# Reading a minibinder interface with acyl-CoA-binding protein

The target is acyl-CoA-binding protein from Pseudomonas: MRDDLEARFLETQNRLSQLRTGPPVEKRILLWMLCSQATCGDYSDEKVDSQVIKDRSRHEVESWAAGWRELKGVPRDAAKHLYLRLADTIRG

The starting minibinder is: SEAERQAEIRRQIRRAEFLTSFAKVLIELFEAYEREHGEFAEAARERAAKARRRIAALRRKIRELRAQ

In silico complex, binder last:
């Protein structure tokens, strides 16, 4: 059960990373914040400093952080399910 | 400068528009999660309600920014 969720989560991350035309920027940021909650847990300024964000615009970084803050308290497994549901809207 | 002020206003509008779109998607995701999974259901419903209040506030902020 839990192993299946983790496997689906990782497989889906790989699938999305291989898309020739990535999702719209809004969905990319949503996927990013859900992934952050699923893998790192609740937002903190310290965790932001540990992320690799060199190729991101200021708008993207600010939106990611704001959205990740709104996910505080969402359990990691719930964040994985939300990620998978959002990813299902992105065919590729 | 005025150029810097206008650039900041445009940035704030884009951020508010993104957060509105973000909140709408989260409402749909949390409500679907609530229907499919009971474990987080009450918290998901509360987060959807909070997101709806955030959308109202963001729409007011966008109106204010656009009036400038």
């Amino acid at each position: 059960m839990r192993d299946d969720l983790e496997a689906r989560f990782l497989e889906t991350q790989n699938r999305l990373s291989q898309l020739r035309t990535g999702p719209p920027v809004e969905k990319r940021i949503l996927l990013w914040m859900l992934c952050s909650q699923a893998t790192c847990g609740d937002y903190s300024d310290e965790k932001v400093d540990s992320q690799v964000i060199k190729d991101r615009s200021r708008h993207e970084v600010e939106s990611w952080a704001a959205g990740w803050r709104e996910l505080k308290g969402v359990p990691r497994d719930a964040a994985k399910h939300l990620y998978l549901r959002l990813a299902d809207t992105i065919r590729g | 400068s005025e150029a810097e002020r206008q650039a900041e206003i445009r940035r704030q509008i884009r951020r508010a528009e993104f957060l509105t779109s973000f909140a709408k998607v989260l409402i749909e995701l949390f409500e679907a999660y609530e229907r499919e999974h009971g474990e987080f259901a009450e918290a998901a419903r509360e987060r959807a309600a909070k997101a709806r209040r955030r959308i109202a506030a963001l729409r007011r902020k966008i109106r204010e920014l656009r009036a400038q």

All structures and binding effects described here come from computation, not measurement.

## Design 1: E36F

Problem: Does E36F strengthen the predicted binding of the starting design, our first parent?

Solution: No, predicted binding stays about the same. Glu36, in the binder's first helix, forms a salt bridge with target Arg85, whereas phenylalanine only grazes that arginine. Binder Phe30 also loses its contact with target Val74. The salt bridge therefore seems dispensable here. The parent stays as it is.

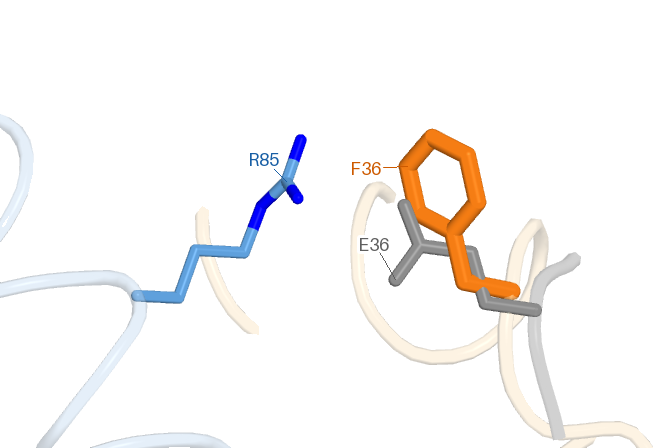
The E36F edit beside target Arg85, with the old side chain in gray, the new one in orange and the target in blue. Here and below, any dashes link polar atoms that lie close in one sampled model; the text goes by what most predictions agree on, which may be fewer bonds.

## Design 2: S21K and H37T

Problem: If S21K and H37T were the only differences from the parent, would predicted binding remain the same?

Solution: Yes, it is expected to stay roughly level. At position 21 in the binder's first helix, serine and lysine alike only brush target Glu26. In the binder's loop, His37 rests against target His81, while threonine finds no lasting partner. The pair is tolerated, but neither edit is carried forward.

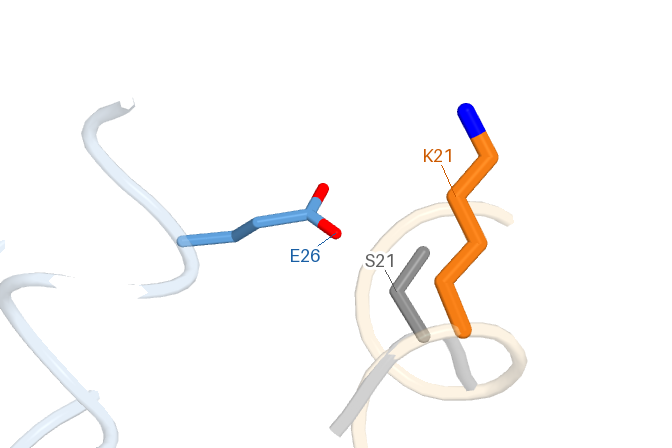
The S21K edit, shown with target Glu26.

## Design 3: L29D

Problem: Which direction does predicted binding move with L29D?

Solution: Downward, in the prediction. Leu29, in the binder's first helix, lies against target Arg85 and Leu86. With aspartate there, the binder cannot be placed reliably on the target, so there are no new contacts to read. An acid might seem a good partner for arginine, but this spot probably needs leucine's nonpolar bulk. The parent keeps Leu29.

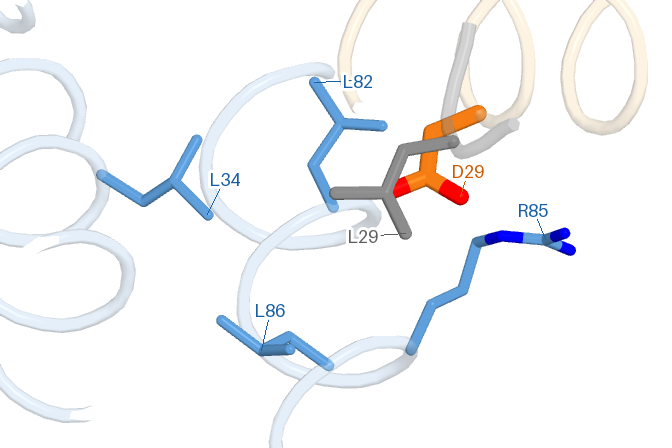
The L29D edit among target Leu34, Leu82, Arg85 and Leu86.

## Design 4: F22Y

Problem: What is the net effect on computed binding when the parent is altered to give the F22Y variant?

Solution: Essentially no net effect is predicted. Phe22, in the binder's first helix, meets target Leu30, Met33 and Glu70, and tyrosine keeps the two hydrophobic partners. Elsewhere, binder Phe18 trades target Ser63 for target Val25, and binder Phe30 leaves target Val74. Keeping a ring against Leu30 and Met33 may be enough in this parent, which retains Phe22.

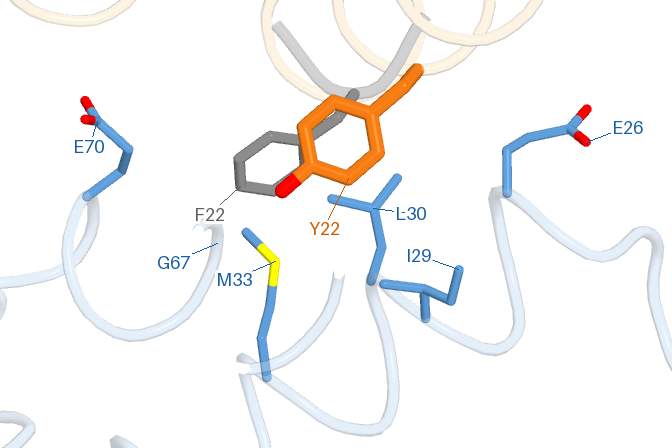
The F22Y edit, with target residues including Leu30, Met33 and Glu70.

## Design 5: R14L

Problem: Does the R14L variant show enhanced predicted affinity over the parent?

Solution: No, the modelled affinity is comparable. Arg14, in the binder's first helix, makes only glancing contact with target His59, and leucine has no consistent contact at all. A hydrophobic side chain presumably offers little when it has no surface to cover. The edit is set aside.

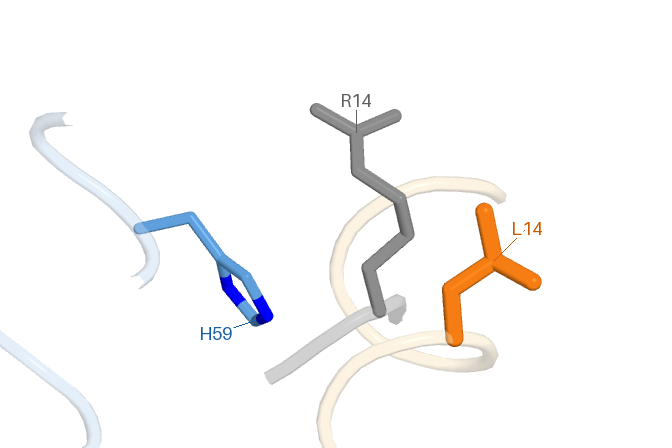
The R14L edit, shown with target His59.

## Design 6: F22H

Problem: Is F22H predicted to strengthen the binder's hold on the target?

Solution: No, computed binding is about unchanged. Like tyrosine, histidine at this first-helix position stays against target Leu30 and Met33 and gives up target Glu70. A smaller, more polar ring appears adequate in the current setting. With no gain, the parent keeps Phe22.

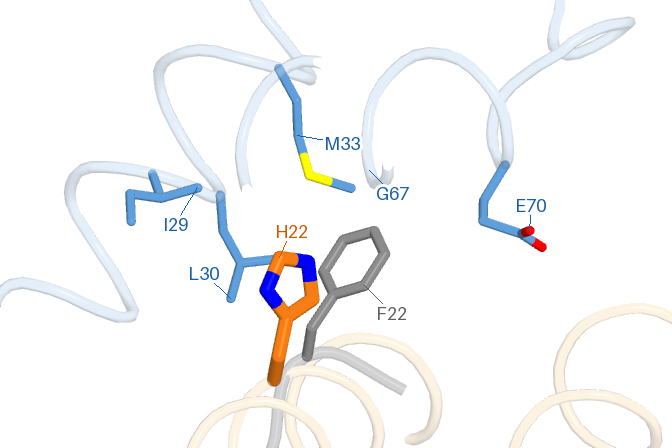
The F22H edit among target Ile29, Leu30, Met33, Gly67 and Glu70.

## Design 7: R47S

Problem: If R47S were the only difference from the parent, would modelled binding remain the same?

Solution: Yes, it is predicted to remain much the same. Arg47 reaches from the binder's second helix to hydrogen-bond with the backbone of target Glu70 and Lys72, and it leans on target Val74. The much shorter serine loses those bonds and only skims Val74. The contacts do not explain why this costs so little. Arg47 stays in the parent.

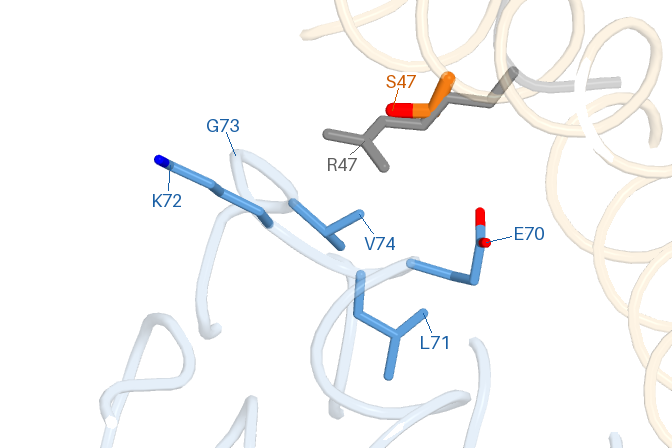
The R47S edit beside the target stretch from Glu70 to Val74.

## Design 8: L29K

Problem: Which way does computed binding move with L29K?

Solution: Predicted binding moves downward. The edit removes the first-helix leucine that sits against target Arg85 and Leu86, and no dependable bound arrangement emerges. Repulsion from Arg85 could contribute, but aspartate also fares worse. The inference that fits both is that this largely hydrophobic patch disfavors a charge of either sign. Binder Leu29 is retained.

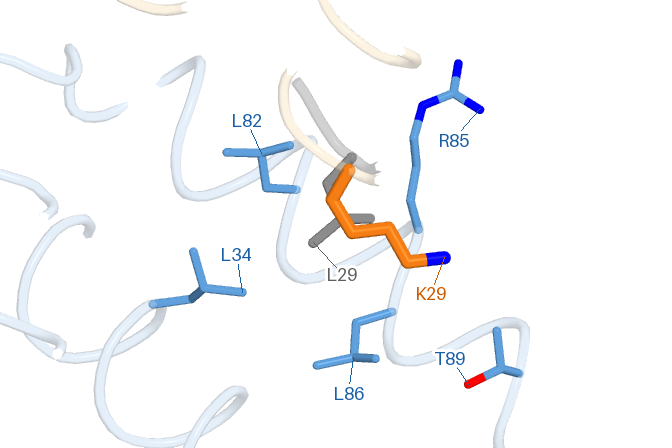
The L29K edit among target Leu34, Leu82, Arg85, Leu86 and Thr89.

## Design 9: R15L and F18I

Problem: What is the net effect on predicted binding when the parent receives both R15L and F18I?

Solution: A large net gain is predicted. Both positions lie in the binder's first helix. Arg15 lightly touches target His59 and Ala66, and Leu15 is similarly light against target Glu62, Ser63 and Ala66. Binder Phe18 contacts target Glu26, Ile29, Met33 and Ser63, whereas Ile18 sits against Glu26, His59 and Ser63. Binder Arg47 also gains contact with target Leu71.

Binder Phe22 now touches target Glu26, Ile29 and Ser63 as well as Leu30 and Met33, taking over surface that Phe18 covered. The smaller side chains may let the helix settle better, but neither edit can be credited alone. This design becomes the parent.

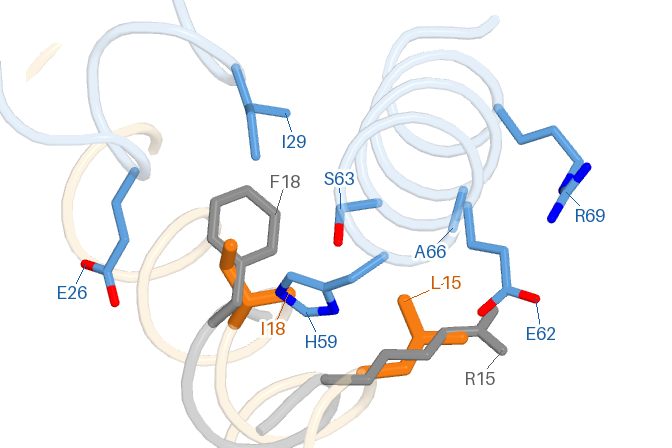
The R15L and F18I edits, with target residues including Glu26, Ile29, His59, Glu62, Ser63 and Ala66.

## Design 10: F22D and L26F

Problem: Does the variant with F22D and L26F show enhanced computed affinity over the parent?

Solution: No, predicted affinity is diminished. In the binder's first helix, Asp22 keeps target Leu30 and hydrogen-bonds to Ser63, but lacks phenylalanine's contacts with Glu26, Ile29 and Met33. Binder Phe26 keeps leucine's partners, target Leu30 and Leu71, and adds Met33.

Binder Lys50 gains a salt bridge with target Glu70, while binder Ile18 loses target Glu26 and Ser63, and binder Leu19 loses target Ala66. A charge on hydrophobic surface is a plausible cause of the decline, though the two edits cannot be separated. Neither is kept.

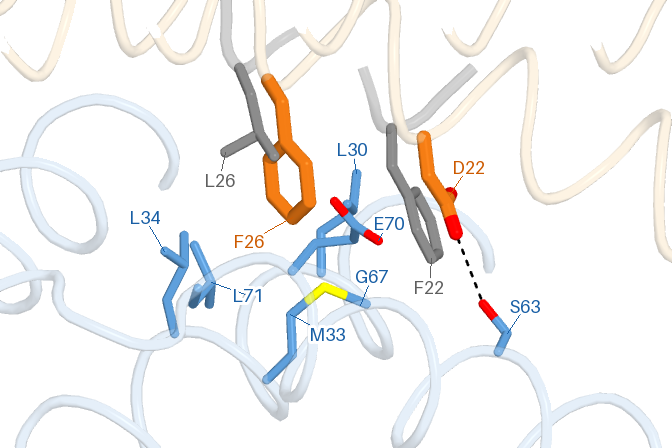
The F22D and L26F edits, with target residues including Leu30, Met33, Ser63 and Leu71.

## Design 11: L19K

Problem: Does L19K strengthen modelled binding to the target?

Solution: No, binding is predicted to weaken. Leu19, in the binder's first helix, covers target Ala66, which lysine scarcely contacts. Binder Ile18 also loses target Ser63, although binder Leu26 picks up target Met33. Alanine's methyl group offers nothing to a charge, so leucine is probably the better match. The parent keeps it.

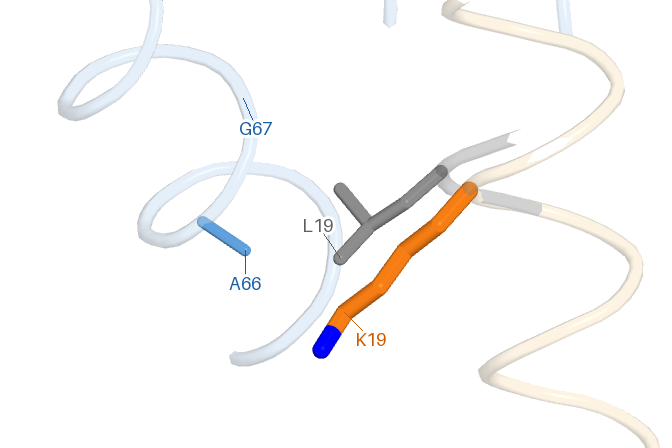
The L19K edit beside target Ala66 and Gly67.

## Design 12: Y33H

Problem: If Y33H were the only change to the parent, would computed binding remain the same?

Solution: Yes, about the same binding is expected. Tyr33, late in the binder's first helix, contacts target Ala78, His81 and Leu82. Histidine keeps His81 and Leu82, and binder Arg47 slips away from target Leu71. Tyrosine's extra reach to Ala78 seems to add little. The parent is unchanged.

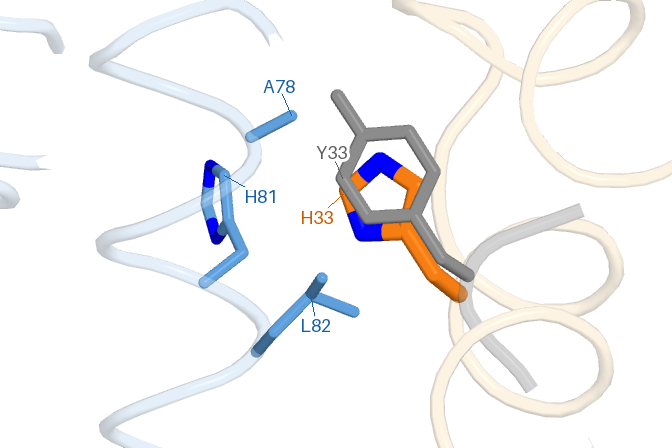
The Y33H edit facing target Ala78, His81 and Leu82.

## Design 13: F22M

Problem: In which direction does F22M move predicted binding?

Solution: Nowhere; the prediction stays roughly flat. At this first-helix position, methionine reaches the same target residues as phenylalanine: Glu26, Ile29, Leu30, Met33 and Ser63. Its neighbors rearrange. Binder Arg11 gains target His59, binder Ser21 gains target Glu26, binder Leu19 shifts from target Ala66 to Ser63, and binder Ile18 loses target Glu26 and Ser63. A flexible hydrophobic chain can apparently stand in for the ring, but Phe22 remains in the parent.

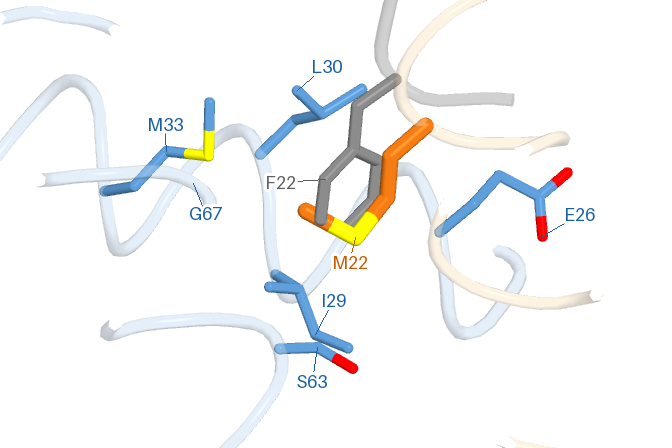
The F22M edit among target Glu26, Ile29, Leu30, Met33, Ser63 and Gly67.

## Design 14: A43I

Problem: What is the net effect on modelled binding when the parent is altered to give the A43I variant?

Solution: The computed result is a large net gain. Ala43, in the binder's second helix, has no stable contact with the target, whereas isoleucine reaches Pro75 in a target loop. Binder Ile18 loses target His59 along the way. Proline's ring offers a nonpolar surface, and covering it with a larger branched side chain probably accounts for the gain. This design becomes the parent.

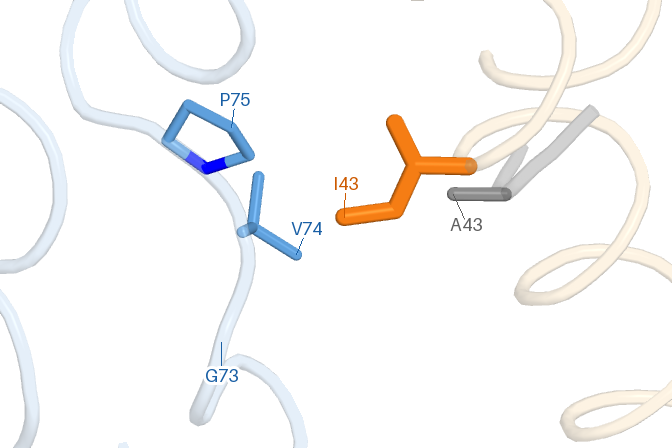
The A43I edit beside target Gly73, Val74 and Pro75.

## Design 15: F22H

Problem: Does F22H enhance predicted affinity over the current parent?

Solution: No, the expected affinity is diminished. Phe22 in the binder's first helix now lies against target Glu26, Ile29, Leu30 and Met33, and histidine holds only Ile29 and Leu30. Binder Ile18 loses target Glu26 and Ser63, and binder Ser21 loses its hydrogen bond to Glu26, while binder Leu26 gains target Met33.

The same edit is neutral in design 6, where binder Phe18 also covers this patch. With the smaller Ile18, position 22 may bear more of the load, so an edit's effect can depend on its parent. Phe22 stays.

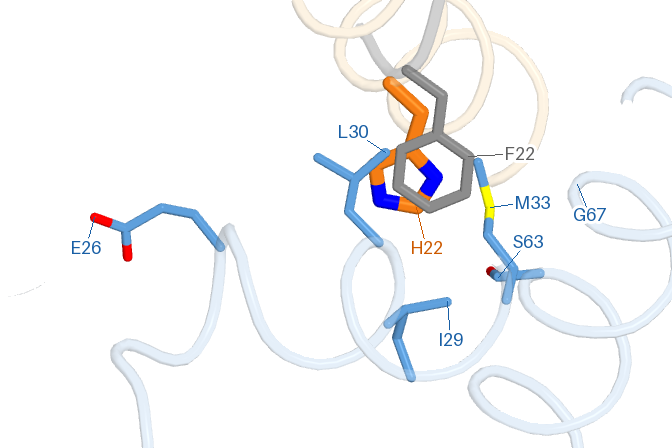
The F22H edit, with target residues including Glu26, Ile29, Leu30 and Met33.

## Design 16: Y33L

Problem: Does Y33L strengthen the computed binding of the binder to the target?

Solution: Yes, it is predicted to strengthen binding. Tyrosine and leucine at this first-helix position both contact target His81 and Leu82, but His37 in the binder's loop now gains a hydrogen bond to His81. Removing the bulky ring may allow a better local fit, though the unchanged partners at position 33 leave the cause uncertain. This design becomes the parent.

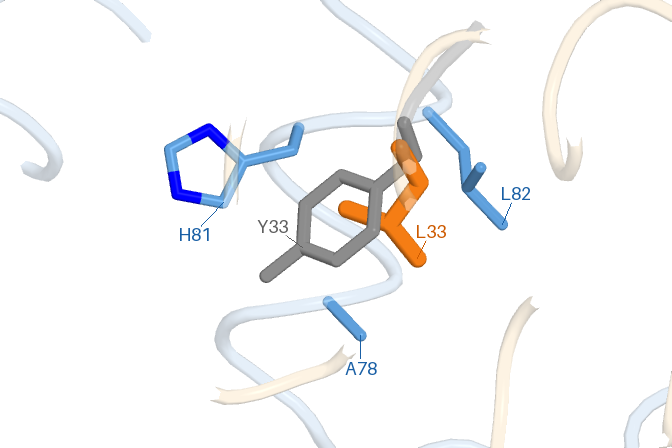
The Y33L edit facing target Ala78, His81 and Leu82.

## Design 17: L33T

Problem: If L33T were the only difference from the parent, would predicted binding remain the same?

Solution: Yes, modelled binding would stay about level. Leu33, in the binder's first helix, nestles against target His81 and Leu82, which threonine only brushes. Close packing here thus seems unnecessary, and leucine's advantage over tyrosine may come more from shedding the ring. The parent keeps Leu33.

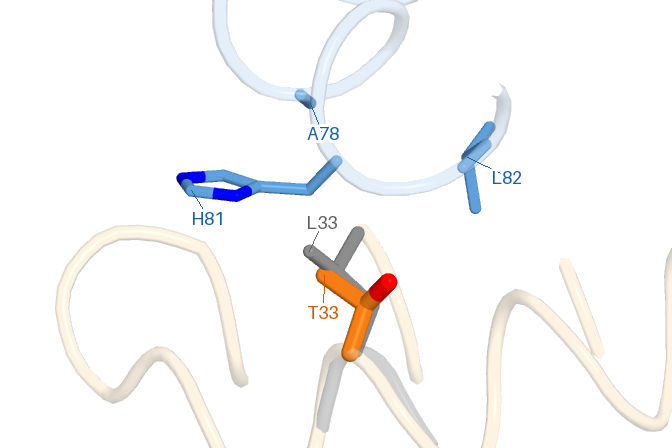
The L33T edit beside target Ala78, His81 and Leu82.

## What the target wants from a binder

The best design overall is design 16, which carries R15L, F18I, Y33L and A43I and is predicted to bind far better than the start. Its sequence is: SEAERQAEIRRQIRLAEILTSFAKVLIELFEALEREHGEFAEIARERAAKARRRIAALRRKIRELRAQ

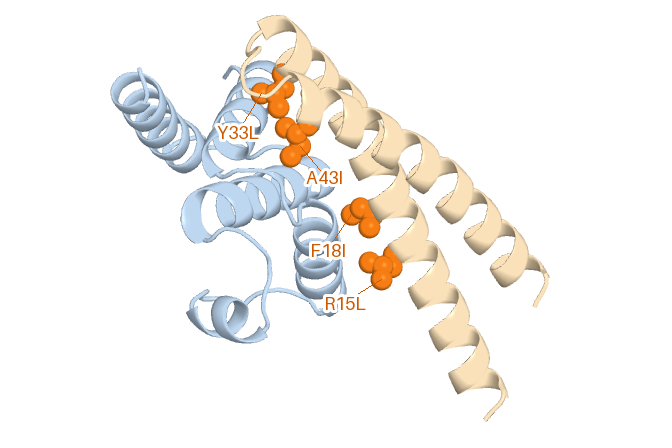
The whole final complex, with the target in pale blue, the binder in pale orange and the side chains that differ from the start as orange spheres.

The predictions favor a hydrophobic face along the binder's first helix. They prefer leucine to lysine at position 19, against target Ala66, and leucine to either charge at position 29, against target Leu82, Arg85 and Leu86. Binder Leu15 and Ile18 are favored as a pair near target Ser63. Alongside that pair, position 22 does best with a large nonpolar side chain, phenylalanine or methionine, over target Ile29, Leu30 and Met33.

Toward the binder's loop, the predictions favor a compact, nonaromatic residue such as leucine or threonine at position 33, and isoleucine at position 43 to reach target Pro75. The polar contacts of binder Glu36 and Arg47 persist in the final model, yet each can be removed from the starting design at little predicted cost. The choices to avoid are lysine at binder position 19, a charge at 29, histidine at 22 once Leu15, Ile18 and Ile43 are present, and the pairing of Asp22 with Phe26.